Target, the bacterial ribbon-helix-helix protein CopG domain-containing protein: MSTLSVPLTRNLEDIVNSFVKKGYASNKAEVMRKALVFLAEEEAVQEVLRAEKELLEGKILRGDIRKIMSKMP

Starting nanobody, numbered sequentially along its chain: EVQLVESGGGLVQTGDSLRLSCAASGSTISDYMNAWFRQAPGKQRELVARVRRLGLIDYADFAKVRFTISRDTAKQTVYLQMSSLRPEDTAVYYCAVVLVLSLYWGQGTQVTVSS

A model of the two together, with the target as the first chain:
């Protein structure tokens, strides 16, 4: 387990506190952990959708010739 | 290593229901986000539904009313219940899990909805 110290703006601190008050998380650290999980899951899906759109439009996928040469139906 | 195997696809009629299954091995499905995607011929692969690691469920607009994602941790299986199927739902359906920033895919199962 590691610890990360993150300075928060007043607006961000208010958001974190609100999530705790509303019961979405038991404490501030849990708010941050849940947010990170949410961000990672969202980015993973969006990367697939972005790559699929570029492939269908005939664009070369950035930086990976193997993706371009992978089996096309 | 996580391995995913889809099943339950087939040829059905407009208006039918169908339940897709995704059996997971090598891990606990509740430790990951689980998702269903689909890809129709000539179209991009699109998200159908997902269950986030923390339990929140999201659906694509076309799926919100007609499809339900669920999972059974005792069987390590993720389901997609599809009802009121339409020809537009014809596609290969893929299950996926998200580990950190990567998706791991099953092989896909064909769903064909005839008029």
């Amino acid at each position: 387990m590691s610890t990360l110290s993150v300075p928060l703006t007043r607006n961000l601190e208010d958001i974190v506190n609100s999530f705790v008050k509303k019961g979405y998380a038991s404490n501030k650290a849990e708010v941050m952990r849940k947010a990170l999980v949410f961000l990672a899951e969202e980015e993973a899906v969006q990367e697939v959708l972005r790559a699929e759109k570029e492939l269908l439009e005939g664009k070369i996928l950035r930086g990976d010739i193997r993706k371009i040469m992978s089996k096309m139906p | 290593e996580v391995q995913l195997v889809e099943s339950g696809g087939g040829l059905v009629q407009t208006g039918d229901s169908l339940r897709l299954s995704c059996a997971a091995s090598g891990s606990t499905i509740s430790d990951y986000m689980n998702a269903w995607f689909r890809q129709a011929p000539g179209k991009q692969r699109e998200l159908v539904a997902r269950v986030r690691r923390l339990g929140l469920i999201d659906y694509a607009d076309f799926a919100k009313v007609r499809f339900t994602i669920s999972r059974d941790t005792a069987k390590q299986t993720v389901y997609l219940q599809m009802s009121s199927l339409r020809p537009e739902d014809t596609a290969v359906y893929y299950c996926a899990v998200v580990l950190v920033l990567s998706l791991y895919w099953g092989q896909g199962t064909q769903v064909t909805v005839s008029s």

All structures and binding effects described here are computed, not measured.

In the first step, the binder bearing R52F's aromatic swap together with another at position 101, R52->F/L101->F, is predicted to stick to the target less well than the starting design. Binder R52, in CDR2, forms salt bridges with target E41 and E42, lies against E41 and F38, and hydrogen-bonds to the F38 backbone. Binder L101, in CDR3, rests on target A40. The variant cannot be placed reliably on the target. Phenylalanine has neither a charge nor a side-chain hydrogen-bond donor, which makes position 52 a plausible cause, though the two substitutions are not separated.

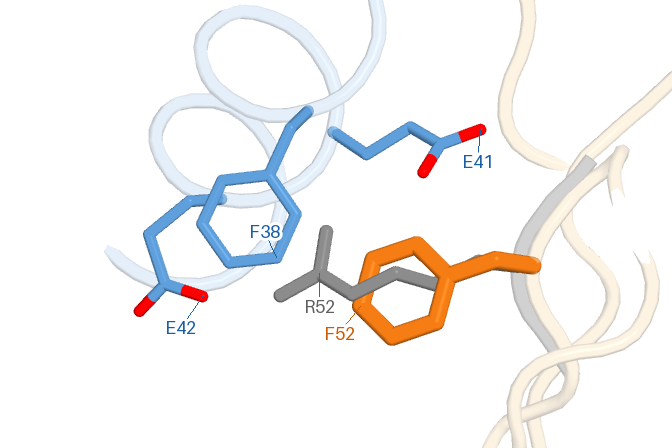
R52->F laid onto the earlier pose, with the old side chain in gray, the new one in orange, and target F38, E41 and E42 in blue. Throughout, dashed lines are the polar contacts of just the one model drawn; some don't hold up in repeat predictions, and the text doesn't count them.

If R50->K is introduced into the starting design, binding is expected to weaken. Binder R50, in CDR2, makes a salt bridge with target E42, and with lysine no dependable binding mode emerges. The positive charge is retained, so arginine's reach or its broad guanidinium group probably matters too.

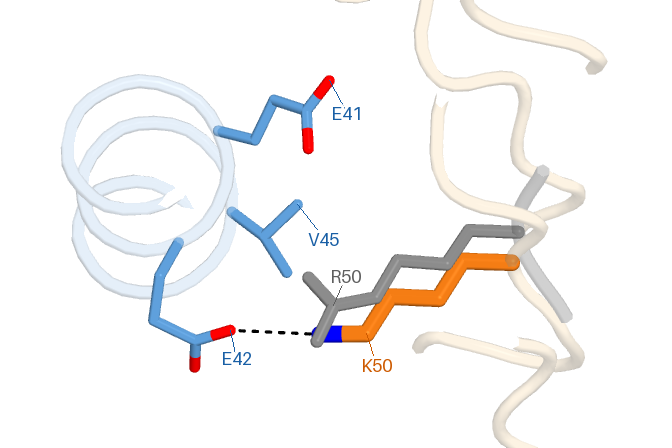
R50->K beside target E41, E42 and V45.

Variant M33->Y/L101->M is computed to be affinity-lowering. Binder M33, in CDR1, lies against target E41, and binder L101 against target A40. The substitutions put a rigid ring in place of a flexible chain and an unbranched chain in place of a branched one. The resulting complex is too uncertain to show which is responsible.

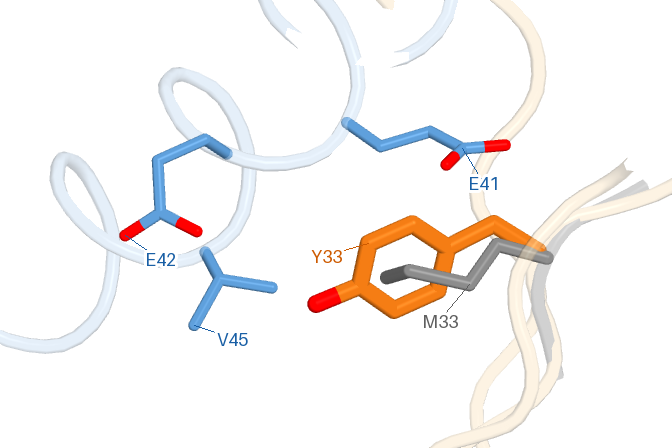
M33->Y laid onto the earlier pose, with target E41, E42 and V45.

Consider M33->L/L103->R. It hurts predicted binding. Binder L103, in CDR3, covers A44 and V48, a nonpolar patch on the target helix that would seem a poor home for a charged side chain. A branched leucine may also fit against target E41 less well than methionine does. Both ideas are tentative, since the variant has no trustworthy placement.

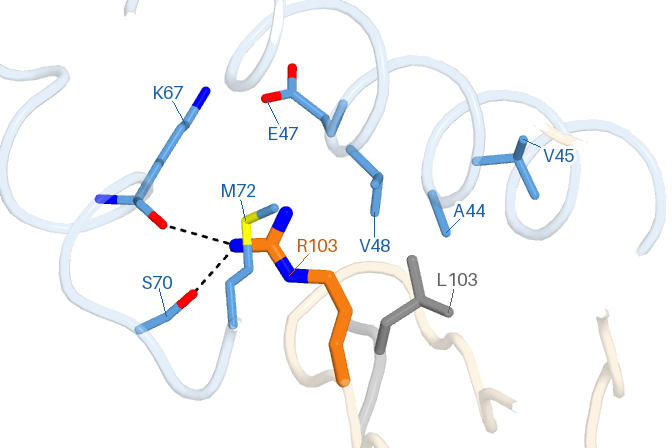
L103->R among target A44, V45, E47, V48, K67, S70 and M72.

The binder bearing L54->Y is predicted to hold the target better than the starting design. At this CDR2 position, leucine and tyrosine both lie against target K34 and V37. The partners are unchanged, so the gain may come from the broader ring covering more of the valine and of the lysine's hydrocarbon stem. This variant becomes the current lead.

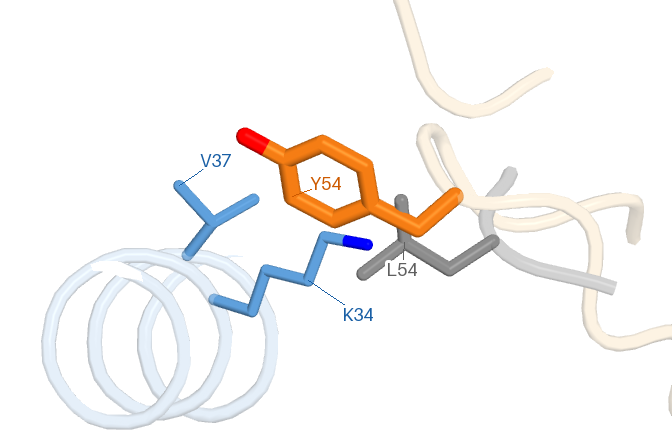
L54->Y beside target K34 and V37.

If R52->K/Y54->S is introduced into the current lead, modelled binding weakens. Binder K52 keeps the salt bridge to target E42 but loses the one to E41, along with the packing and backbone hydrogen bond at F38. Binder S54 makes no lasting contact where tyrosine covers target K34 and V37. Elsewhere, binder V98 comes off target E41, and binder D58 now sits near the like-charged target E42. Both substitutions remove contacts, so either could contribute.

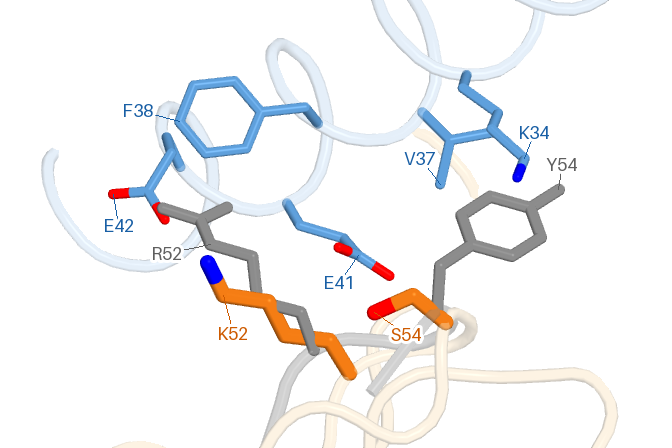
R52->K/Y54->S with target K34, V37, F38, E41 and E42.

Variant M33->R/Y54->Q is predicted to lower affinity sharply. It replaces the methionine on target E41 with a charged residue and the ring on target K34 and V37 with a polar amide. Two packing surfaces become more polar at once, and no credible complex is available to tell their effects apart.

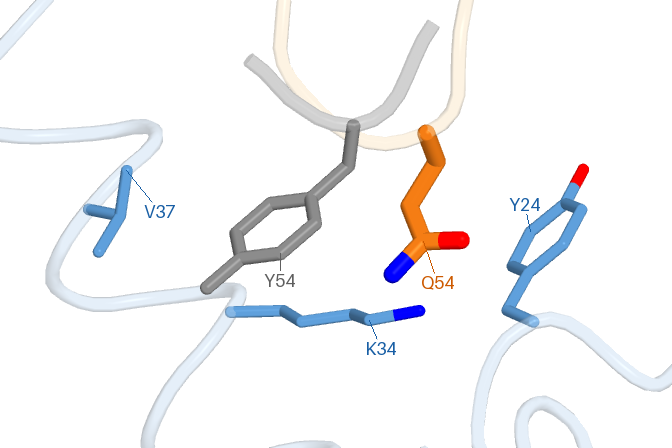
Y54->Q laid onto the earlier pose, with target Y24, K34 and V37.

Take Y54->P/L101->I. It is expected to hurt binding. Proline removes the ring that meets target K34 and V37 and may constrain the CDR2 backbone, while isoleucine changes the shape of the side chain on target A40. The variant's position on the target is unresolved, and the loss cannot be assigned to either substitution.

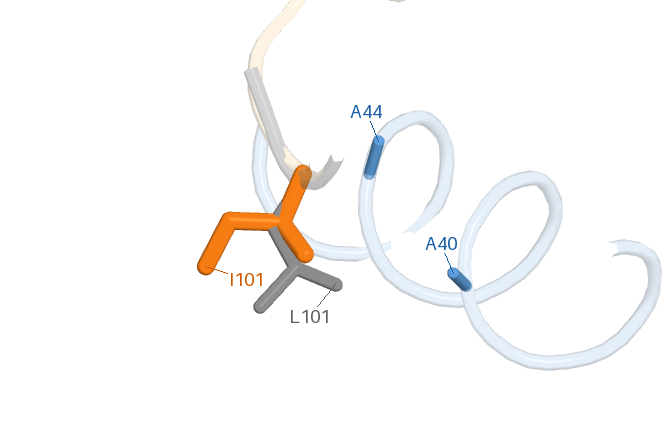
L101->I laid onto the earlier pose, with target A40 and A44.

The binder bearing R52->W is predicted to stick far worse than the current lead. No reliable binding mode is found. Tryptophan might in principle stack on target F38, but it cannot replace arginine's salt bridges to target E41 and E42. This step isolates position 52 and, with the phenylalanine and lysine variants, suggests that the site needs a cation able to engage both glutamates.

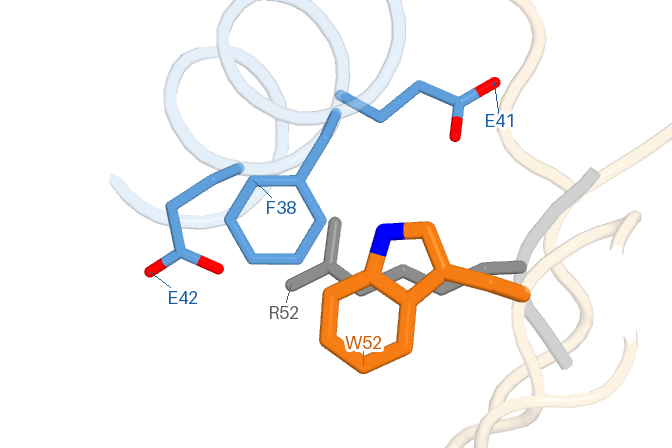
R52->W beside target F38, E41 and E42.

If R53->N is introduced, binding is computed to weaken. At this CDR2 position, asparagine still touches target V37 and keeps the backbone hydrogen bond to target E41, so its own contacts do not explain the result. Neighbouring binder R52, however, loses its hydrogen bond to the backbone of target F38, which hints at a small disturbance of the loop.

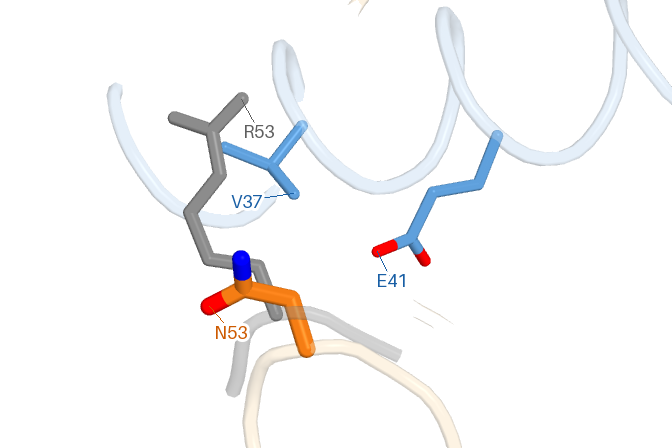
R53->N beside target V37 and E41.

Variant M33->R is modelled as strongly affinity-lowering. Arginine might look like a natural partner for target E41, on which the methionine rests, yet the variant cannot be positioned with any certainty. That glutamate already pairs with binder R52, and another large cation may crowd or repel it. This substitution could by itself account for the large drop with M33->R/Y54->Q.

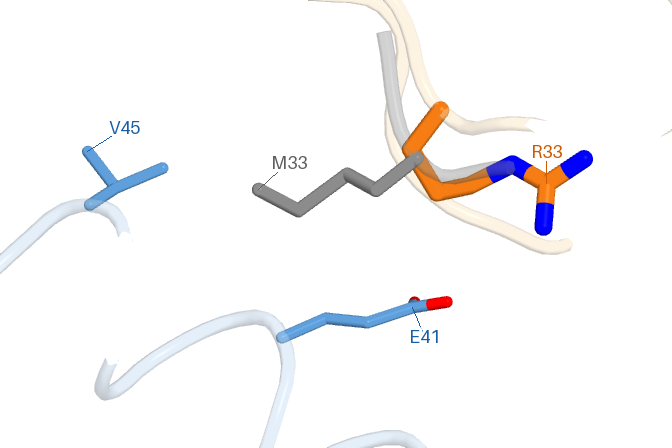
M33->R beside target E41 and V45.

Now consider Y54->N. It hurts predicted binding. Like serine, asparagine fails to maintain the contacts with target K34 and V37, and a contact gained between binder L103 and target A44 does not make up the difference. Position 54 appears to need a sizeable nonpolar surface.

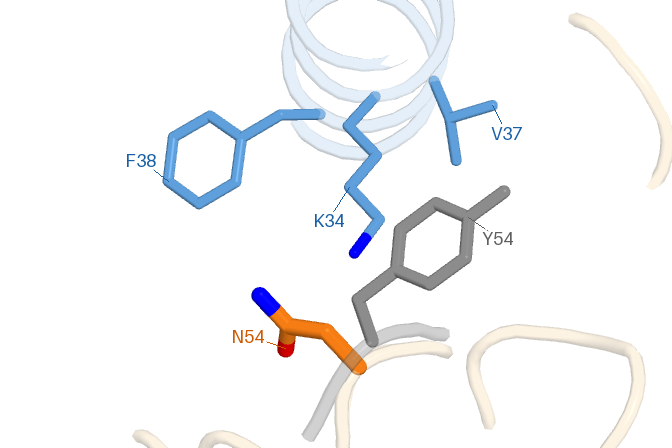
Y54->N beside target K34, V37 and F38.

The binder bearing Y32->H/L56->D is predicted to bind better than the current lead. Binder position 32, in CDR1, has no lasting target contact as either residue. In CDR2, binder L56 only grazes target F38, and D56 has no regular partner. Binder V98 also loses its contact with target E41. The contacts do not explain the gain, and neither substitution can be credited alone. Both are carried forward, joining Y54 in the current lead.

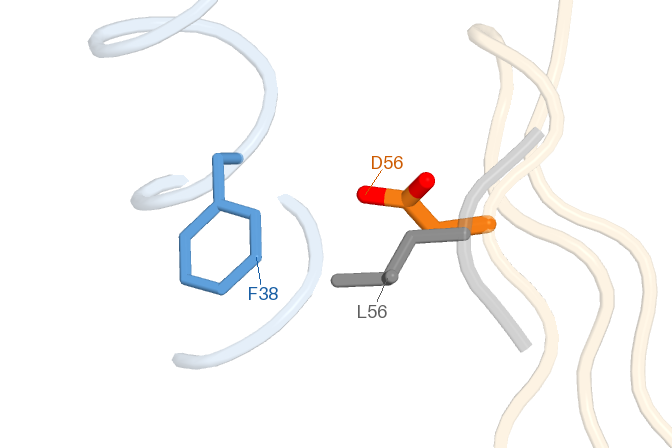
L56->D near target F38.

If V98->A/V100->G is introduced, binding is expected to improve. Both substitutions shrink CDR3 side chains. Binder A98 only brushes target A44, against which the valine packs, while position 100 stays in marginal contact with target A40. A new hydrogen bond appears between binder S102 and target E47, perhaps because a less bulky, more flexible loop can settle differently along the helix. The pair enters the current lead together.

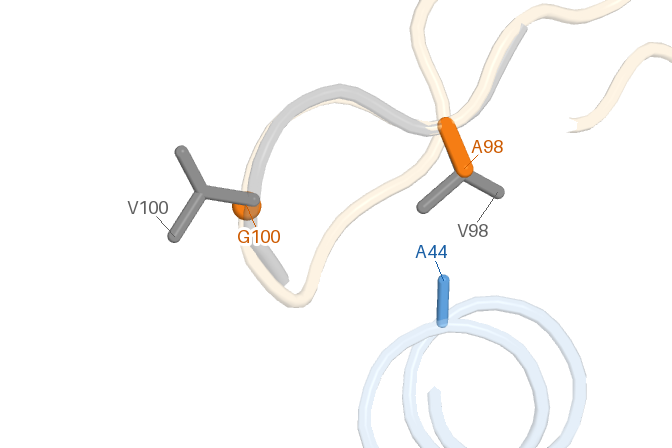
V98->A/V100->G near target A44, with the old binder laid onto the new pose.

Variant M33->Y is computed to lower affinity greatly. Tyrosine touches target E42 and V45 as well as methionine's partner E41, but the binder shifts. Binder R53 gains a salt bridge to target E41, and binder A98 and L101 meet target E41 and E43, respectively. In exchange, the binder's framework residues F37 and Q44 lose their packing on target V45 and E52, and binder R52 loses its hydrogen bond to the target F38 backbone. The ring seems to lever the binder out of a better overall fit.

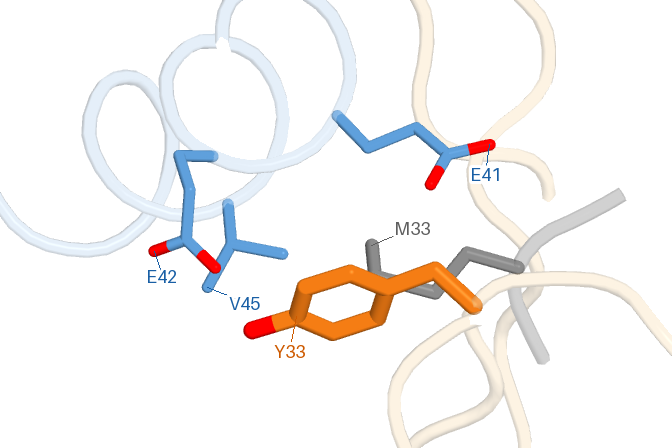
M33->Y beside target E41, E42 and V45.

Turn to D56->G. It leaves predicted binding about the same. Neither residue holds a steady contact with the target, which suggests that the earlier gain from Y32->H/L56->D does not depend on aspartate's charge. The current lead keeps D56.

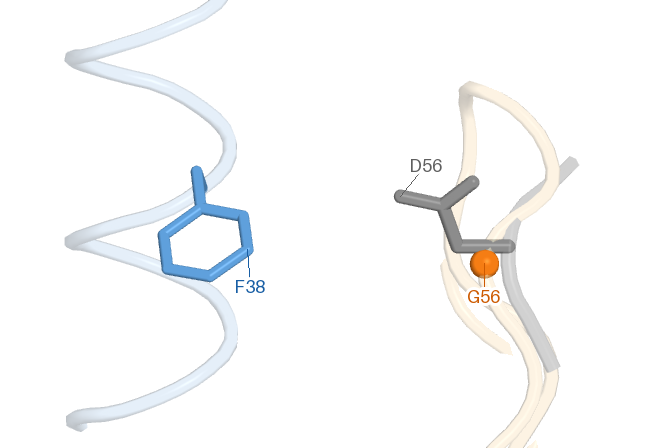
D56->G near target F38.

The best design overall carries Y32->H/L54->Y/L56->D/V98->A/V100->G. It is predicted to bind far better than the starting design, with moderate confidence in the modelled interface.

Its sequence: EVQLVESGGGLVQTGDSLRLSCAASGSTISDHMNAWFRQAPGKQRELVARVRRYGDIDYADFAKVRFTISRDTAKQTVYLQMSSLRPEDTAVYYCAVALGLSLYWGQGTQVTVSS

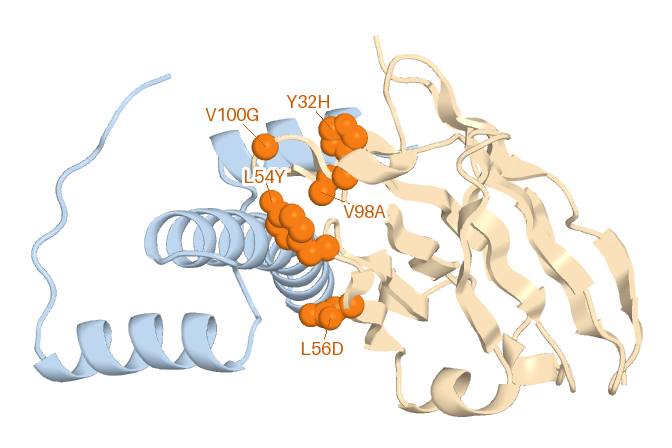
The whole final complex, with the target in pale blue, the binder in pale orange and the side chains that differ from the start as orange spheres.

Against this target, the predictions favor a binder that meets the helical glutamates E41 and E42 with arginine and covers the nonpolar surface on either side. Binder R52 bridges both acids and binder R50 adds a bridge to E42, where even lysine falls short. Arginine is also preferred to asparagine at binder position 53. Position 54 does best with tyrosine over target K34 and V37, and position 33 with a slim, flexible methionine against target E41.

In CDR3, the predictions favor small residues at 98 and 100, tested only as a pair, with binder S102 hydrogen-bonding to target E47. The binder's leucines at 101 and 103 cover target A40, A44 and V48, though neither is varied alone. Its framework residues F37, Q44, R45 and W105, all untested, extend the interface over target V45, V48, E52, L56 and M72. Binder position 56 accepts aspartate or glycine. The substitutions to avoid, as modelled, are aromatics at 52, small polar residues at 54, and arginine or tyrosine at 33.